The binder covers a patch of flavodoxin where loops bearing aspartates, tyrosines and a methionine meet neighbouring helices. The target is a small electron-transfer protein from an unclassified Marinobacterium, and the binder is an antibody Fv.

Target sequence: MSNLLIAVGTVYGSTIDLAEEAIEVLAAMGHSAEMFMDFQTNQLNSDSILLIMTASTGMGDIPDNLMGFYCDLLDEKPDLKDQRFAIVGLGDSGYDYFNGAARRLNELLLELGAQPVAETLLVDANEHPDPAEPIASWLATFNAY

Starting design: VH: QVQLQESGPGLVKPSETLSLTCTVSGSSISSYLWHWVRQPPGKGLEGLGVIFPDDNTHYNSALMSRVTISKDNSKSQVSLKMSSLTAADTAVYYCARNSIGIGMDVWGQGTTVTVSS VL: DIQMTQSPSSLSASLGDRVTISCSASQGIGYYLNWYQQKPDGTVKLLIYYASRLQSGVPSRFSGSGSGTDYTLTISSLQPEDIATYYCQQTYSAPVTFGGGTKLEIK

Folding the sequences together gives this model.
Amino acid sequence: MSNLLIAVGTVYGSTIDLAEEAIEVLAAMGHSAEMFMDFQTNQLNSDSILLIMTASTGMGDIPDNLMGFYCDLLDEKPDLKDQRFAIVGLGDSGYDYFNGAARRLNELLLELGAQPVAETLLVDANEHPDPAEPIASWLATFNAY
Amino acid sequence: QVQLQESGPGLVKPSETLSLTCTVSGSSISSYLWHWVRQPPGKGLEGLGVIFPDDNTHYNSALMSRVTISKDNSKSQVSLKMSSLTAADTAVYYCARNSIGIGMDVWGQGTTVTVSS
Amino acid sequence: DIQMTQSPSSLSASLGDRVTISCSASQGIGYYLNWYQQKPDGTVKLLIYYASRLQSGVPSRFSGSGSGTDYTLTISSLQPEDIATYYCQQTYSAPVTFGGGTKLEIK
């Protein structure tokens, strides 16, 4: 059993529904999870897994509701060597920079020493009209390592 | 310390192709966006285009038929090519590193290009 | 492309004055607005990003505000080293675009 902190980044609100579904999938696996629309660096802890579920803006930038967290990580540069994490990106490969927010957050967390529990999942709306399916399959891999 | 250095010809003839190189030290190429920006004499800054980490590009609409931006991660270089030059293309040309979520946080010192017969 | 309109185009002020520079966008850009300083020697640096966040190493006398389409750069107490041209820039969509610039001089 693990405790997950879900940091949500959304442009159109659809990521909220996907995070709610992820919480249900995680509960069925015996994990507890809580979603945050305004996640902050002081909520990080080594006993929990940070799960970032994020869309990107049209230029591949960080969504507004994750920008504070992202900028605080850049400013504070915390040592995250004991912090586990995973990332889901929600994007559209037809746009300028596919899943730019998820890709950048992955790089930043690794630079700060954080420990990935899975490979970052990059969901393409062009290939998956129902993103909940690939996300649920990916969540099942967390116990494989 | 991150440094960007633009290099290329200072004088080019009309109708020719401009080739500029931005050499990057102290920073990876692959994690950032890279812009080319120019400034004609006595005028403001004009963005020419951007190259993204996945090599996708987006150009200024007025110039997109003439501009190509590329990068070479192994040489730590970002390049600009601009075809069909006219005197209106006389400017100082800058490259800039763009950090996602922030902006153009590192700039080159600029290189002057004069288009003249 | 998104058009950025900046005013005034030039400004003269005394040391210690409060200076404001305005920028407007041709469409909504949220908080995806940056301010740059270009010194007379041509060097450019980022001052403000995401409308109001101060870049590392920038003096606290600089501040930014605004959202949607209308933005302001403020210098609370003008210093000699603030002689420069200031540019706003939208980062909402590619291609990124700049305002026309505001040249700041000291009386």

Binder residues are marked HC (heavy chain) or LC (light chain), and unmarked residues belong to the target. Numbering runs sequentially along each chain. All structures and outcomes here are computed, not measured. Each design is built on, and compared with, the best design so far.

What does HC H58N do in CDR-H2?

Prediction: The modelled interface improves, and the swap is kept. Like histidine, the smaller asparagine rests against Asp96 and hydrogen-bonds to it. LC Ala94 also gains contact with Met59, so the benefit may come from a small shift in fit.

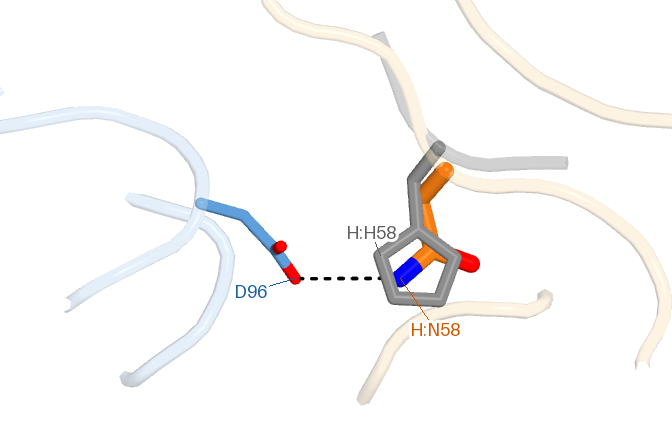
HC H58N beside Asp96, with the old side chain gray, the new one orange and target residues blue. Here and below, any dashes link polar atoms that lie close in one sampled model; the description keeps to bonds found in a majority of the models.

How does HC I100Y fare in CDR-H3?

Prediction: It is damaging. Isoleucine touches Arg104 and makes a backbone hydrogen bond to Tyr70. Tyrosine contacts Gly60, Asp61, Tyr97 and Arg104 but loses that bond, perhaps because its ring displaces the loop.

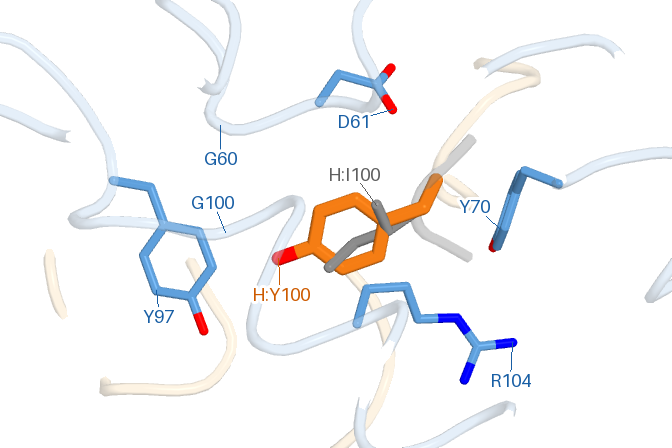
HC I100Y with Gly60, Asp61, Tyr70, Tyr97 and Arg104.

What follows from the framework swap LC Y49W?

Prediction: It is tolerated but not kept. Tryptophan leans on Cys71, which tyrosine only brushes. However, HC Asp54 loses Tyr97 and LC Ala94 loses Met59, possibly cancelling any gain.

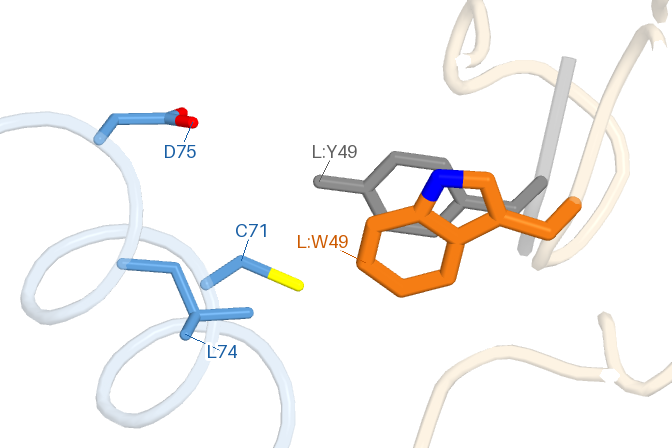
LC Y49W with Cys71, Leu74 and Asp75.

What happens with LC R53P in CDR-L2?

Prediction: The modelled interface deteriorates sharply. Arginine lies against Cys71, whereas the proline design cannot be placed reliably, leaving its contacts unknown. Proline restricts the backbone and may distort the loop.

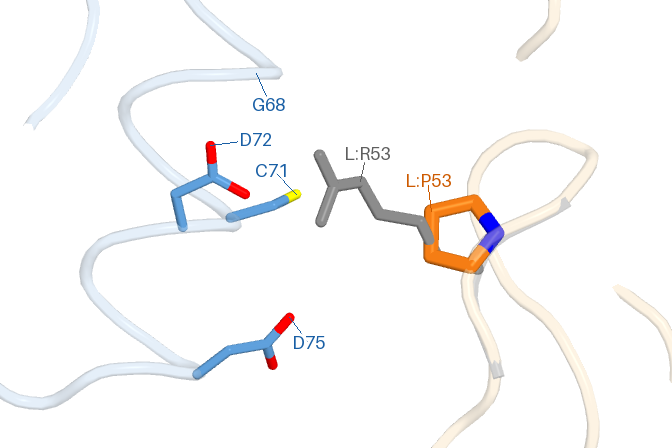
LC R53P laid onto the earlier design's pose, with Gly68, Cys71, Asp72 and Asp75.

How do HC N98H and HC S99L act together in CDR-H3?

Prediction: The pair is advantageous, and both are carried forward. Neither original residue touches the target consistently. Now HC His98 grazes Met59, HC Leu99 grazes Tyr70 and Arg104, and HC Ile100 gains contact with Asp61. The larger side chains may help seat the loop, but neither can be credited alone.

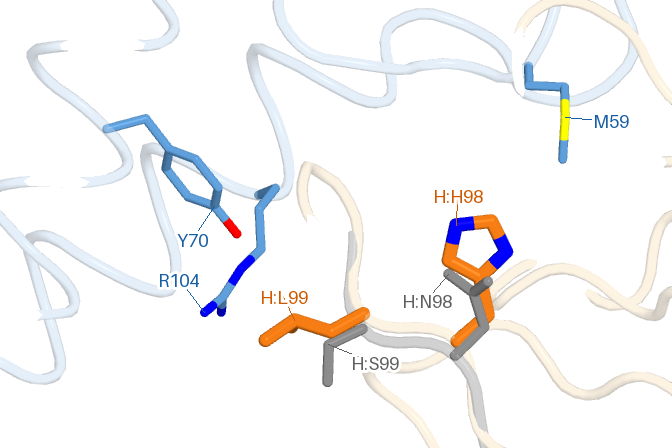
HC N98H and HC S99L with Met59, Tyr70 and Arg104.

What comes of HC I102V, further along that loop?

Prediction: The modelled interface holds steady, and isoleucine stays. Valine, one carbon shorter, only just reaches Leu74, suggesting that close contact here matters little.

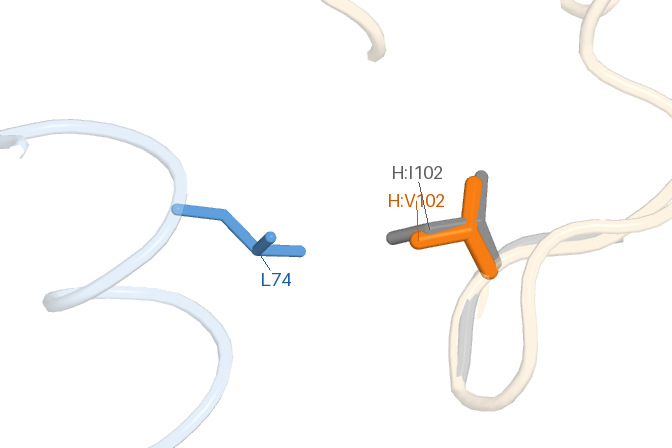
HC I102V beside Leu74.

What about LC G30S in CDR-L1 with LC S93K in CDR-L3?

Prediction: Both are tolerated together, and neither is kept. LC position 30 has no lasting target contact either way, while lysine skims Met59 just as serine does.

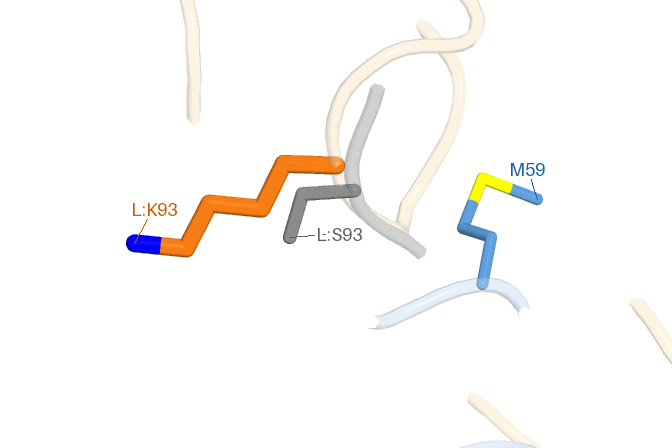
LC S93K beside Met59.

How does CDR-L2 respond to LC Y50R?

Prediction: The swap is severely damaging. Tyrosine hydrogen-bonds to Asp64 and lies against both Asp64 and Met67. Arginine forms a salt bridge with Asp64 and bonds to the Ile62 backbone, but gives up Met67, which LC Arg53 picks up. Three HC contacts also go: HC Asn58 against Asp96, HC Ile100 against Asp61, and HC Ile102 against Leu74. The charge pairing seems to come at the expense of the wider fit.

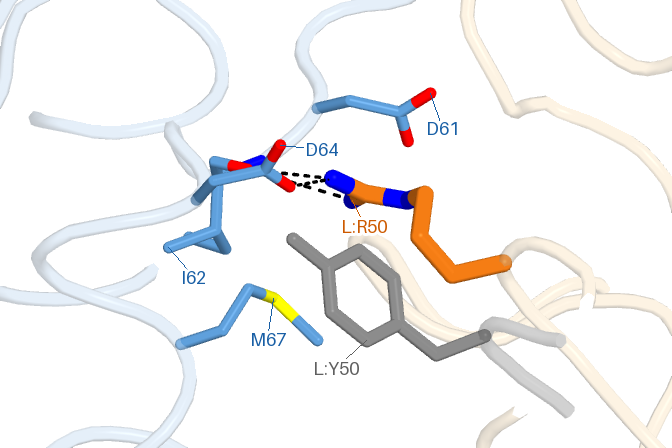
LC Y50R with Asp61, Ile62, Asp64 and Met67.

What do HC I100V and HC G101M do as a pair?

Prediction: The modelled interface deteriorates greatly. Valine retains Asp61 but loses Ile62, Tyr97, Arg104 and the backbone bond to Tyr70. Methionine preserves glycine's backbone bond to Asp61 and adds contacts with Ile62, Met67 and Tyr70, while HC Ser31 loses its hydrogen bond to Glu107. The loop may be pushed out of position, though either swap could be responsible.

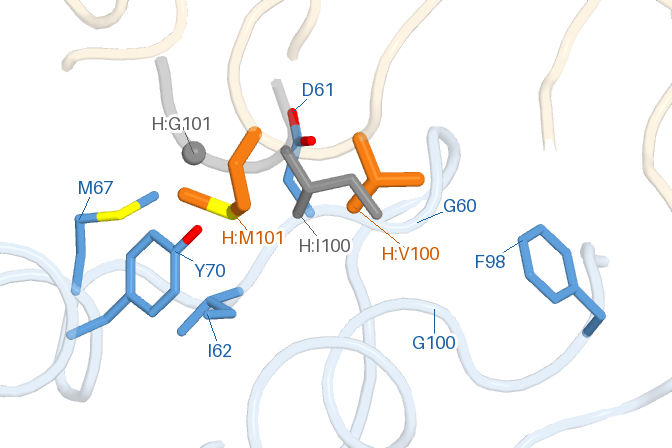
HC I100V and HC G101M with Asp61, Ile62, Met67 and Tyr70.

What is the effect of LC Y50H?

Prediction: The modelled interface improves, making this the best design so far. Histidine keeps the hydrogen bond to Asp64 and the contact with Met67. LC Tyr31 now lies against Asp64, although HC Ile100 loses Asp61. A smaller polar ring may do tyrosine's job while leaving room for its neighbour.

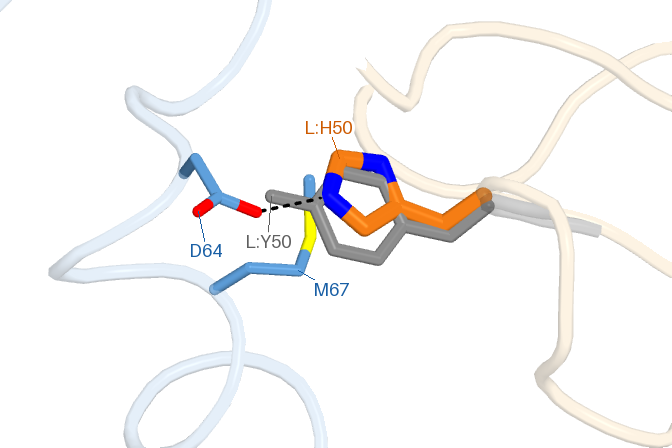
LC Y50H with Asp64 and Met67.

How does HC D54L in CDR-H2 combine with HC I100R?

Prediction: Together they are highly damaging. Leucine loses aspartate's contact with Tyr97 and merely brushes Arg103. Arginine keeps the Tyr70 bond and Arg104 contact, and bonds to the backbones of Met59 and Gly60, but abandons Ile62 and Tyr97. CDR-H2 also shifts: HC Phe52 loses Asp96, HC Pro53 loses Tyr97, and HC Asn58 bonds to Tyr97 instead of Asp96. The new bonds apparently cannot offset this disruption, which cannot be assigned to one swap.

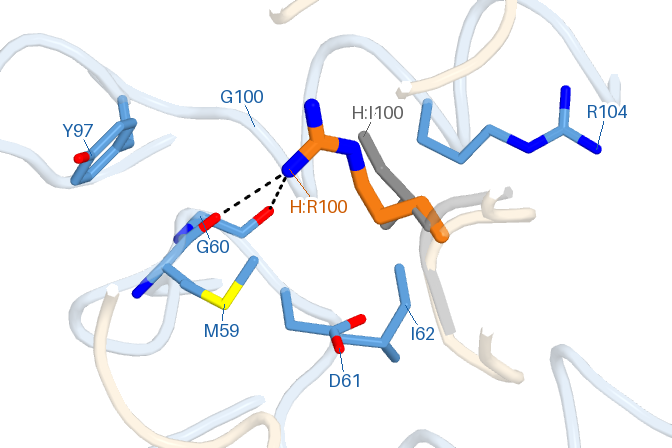
HC I100R with Met59, Gly60, Asp61, Ile62, Tyr97 and Arg104.

What does LC V96Y bring to CDR-L3?

Prediction: The modelled interface deteriorates. Both valine and tyrosine sit against Met59, so the contacts do not explain the result.

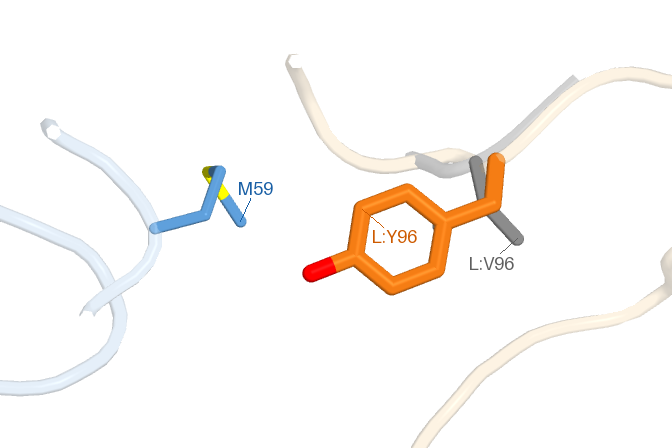
LC V96Y beside Met59.

What results from LC Y31I in CDR-L1 with LC Y49I?

Prediction: The pair is tolerated but not adopted. LC Ile31 keeps Asp64 and adds Met67, while LC Ile49 loses tyrosine's contact with Cys71. HC Ile100 regains Asp61 and LC Arg53 forms a salt bridge with Asp75, but LC His50 loses its bond to Asp64. Gains and losses appear to balance.

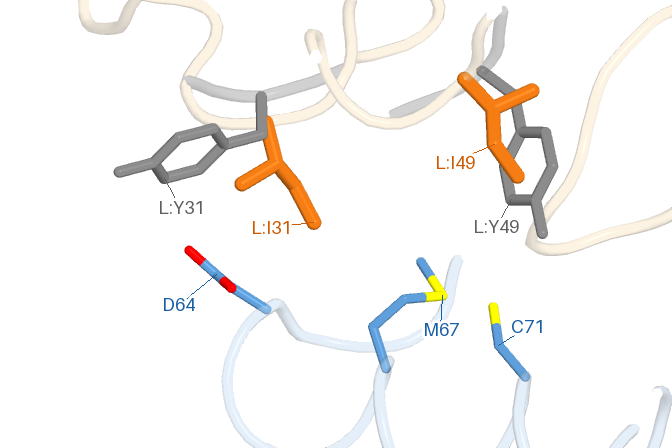
LC Y31I and LC Y49I with Asp64, Met67 and Cys71.

How does LC R53L fare?

Prediction: This swap is damaging. Leucine loses Cys71 and only grazes Met67, and LC Tyr32 loses its bond to the Asp64 backbone. Since proline also fares poorly here, arginine's long, flexible side chain may suit this helix surface.

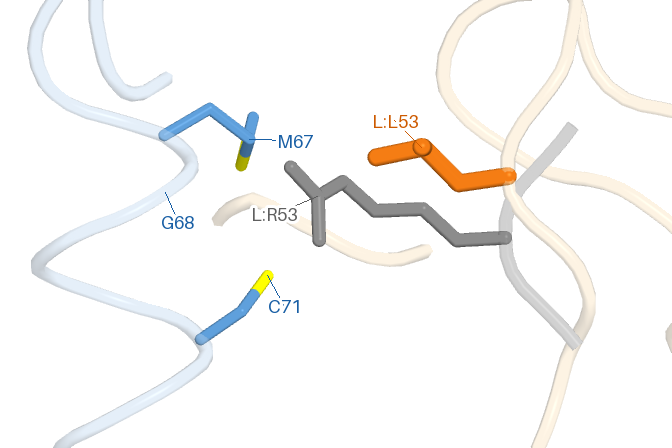
LC R53L with Met67, Gly68 and Cys71.

What happens with HC T57I in CDR-H2?

Prediction: The effect is neutral, and threonine stays. Its faint contact with Asp96 disappears, while LC Tyr92 gains a hydrogen bond to Tyr12. HC position 57 seems peripheral.

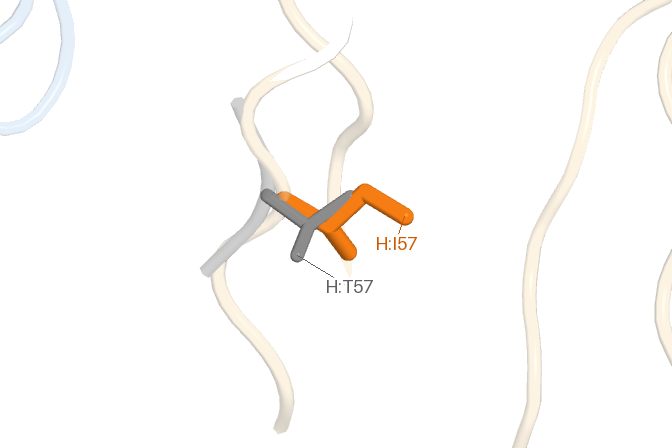
HC T57I, with no target residue near enough to draw.

What does HC I100S do?

Prediction: The modelled interface deteriorates. Serine retains the backbone bond to Tyr70 and contact with Arg104, but loses Ile62 and Tyr97. Taken with the other swaps here, this suggests that isoleucine's size and hydrophobic shape let it fill the site while preserving that bond.

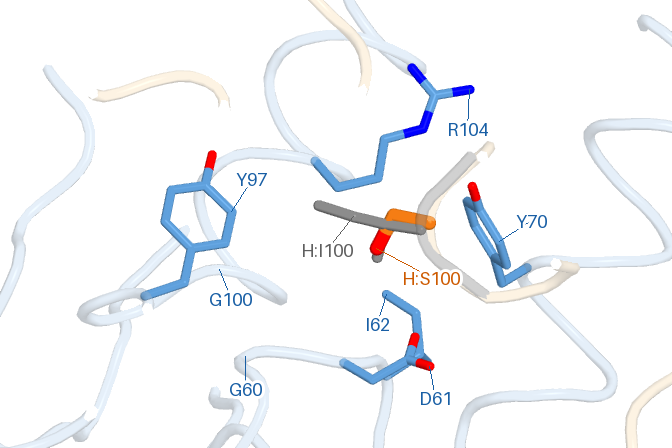
HC I100S with Ile62, Tyr70, Tyr97 and Arg104.

What comes of LC T91V in CDR-L3?

Prediction: It is tolerated but not kept. The two similarly shaped side chains both skim Met59 and Asp61, so threonine's hydroxyl seems dispensable.

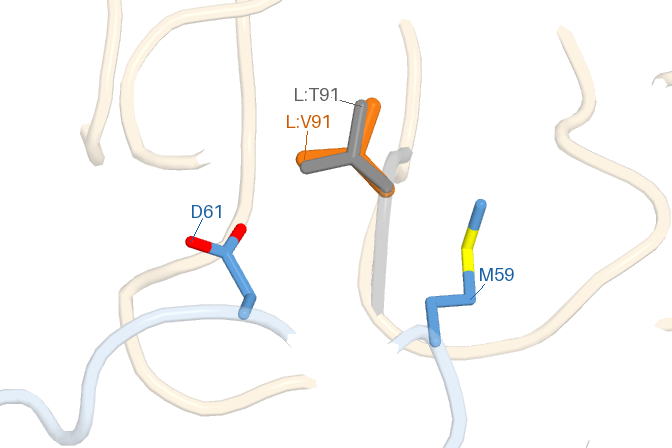
LC T91V with Met59 and Asp61.

The best design overall carries HC H58N, HC N98H, HC S99L and LC Y50H. Its interface is modelled with confidence and is predicted to be much better than the starting one.

Final design: VH: QVQLQESGPGLVKPSETLSLTCTVSGSSISSYLWHWVRQPPGKGLEGLGVIFPDDNTNYNSALMSRVTISKDNSKSQVSLKMSSLTAADTAVYYCARHLIGIGMDVWGQGTTVTVSS VL: DIQMTQSPSSLSASLGDRVTISCSASQGIGYYLNWYQQKPDGTVKLLIYHASRLQSGVPSRFSGSGSGTDYTLTISSLQPEDIATYYCQQTYSAPVTFGGGTKLEIK

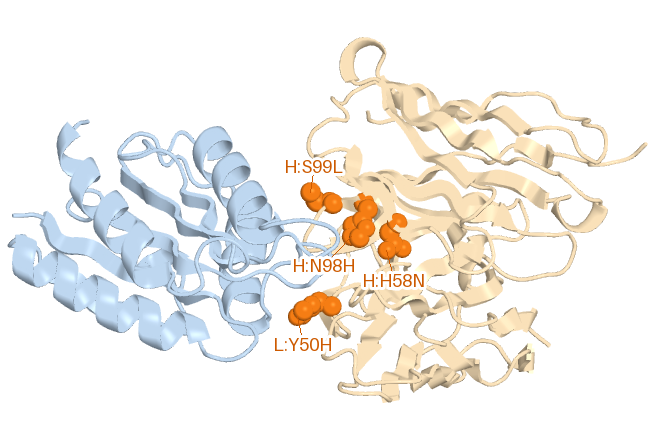
The whole final complex, with the target pale blue, the binder pale orange and side chains that differ from the start as orange spheres.

The predictions favor a binder anchored by CDR-H3, with a medium-sized, branched hydrophobic side chain at HC Ile100 against Ile62, Tyr97 and Arg104. Backbone bonds run from HC Ile100 to Tyr70 and from HC Gly101 to Asp61. HC His98 and HC Leu99 help as a pair, and either isoleucine or valine serves at HC position 102.

Around Asp96 and Tyr97, the models favor the aromatic HC Phe52, with HC Pro53 and HC Asp54 alongside and compact hydrogen-bonding residues at HC Asn56 and HC Asn58. Around Asp64 and Met67, they favor a small polar ring at LC His50, with LC Tyr32 bonding to the target backbone. The long LC Arg53 suits Cys71, and the small LC Val96 suits Met59.

The predictions argue against tyrosine or serine at HC position 100, arginine at LC position 50, proline or leucine at LC position 53, and tyrosine at LC position 96. They also disfavor HC I100V with HC G101M, and HC D54L with HC I100R. On this acidic surface, added positive charge appears to be no substitute for a close fit.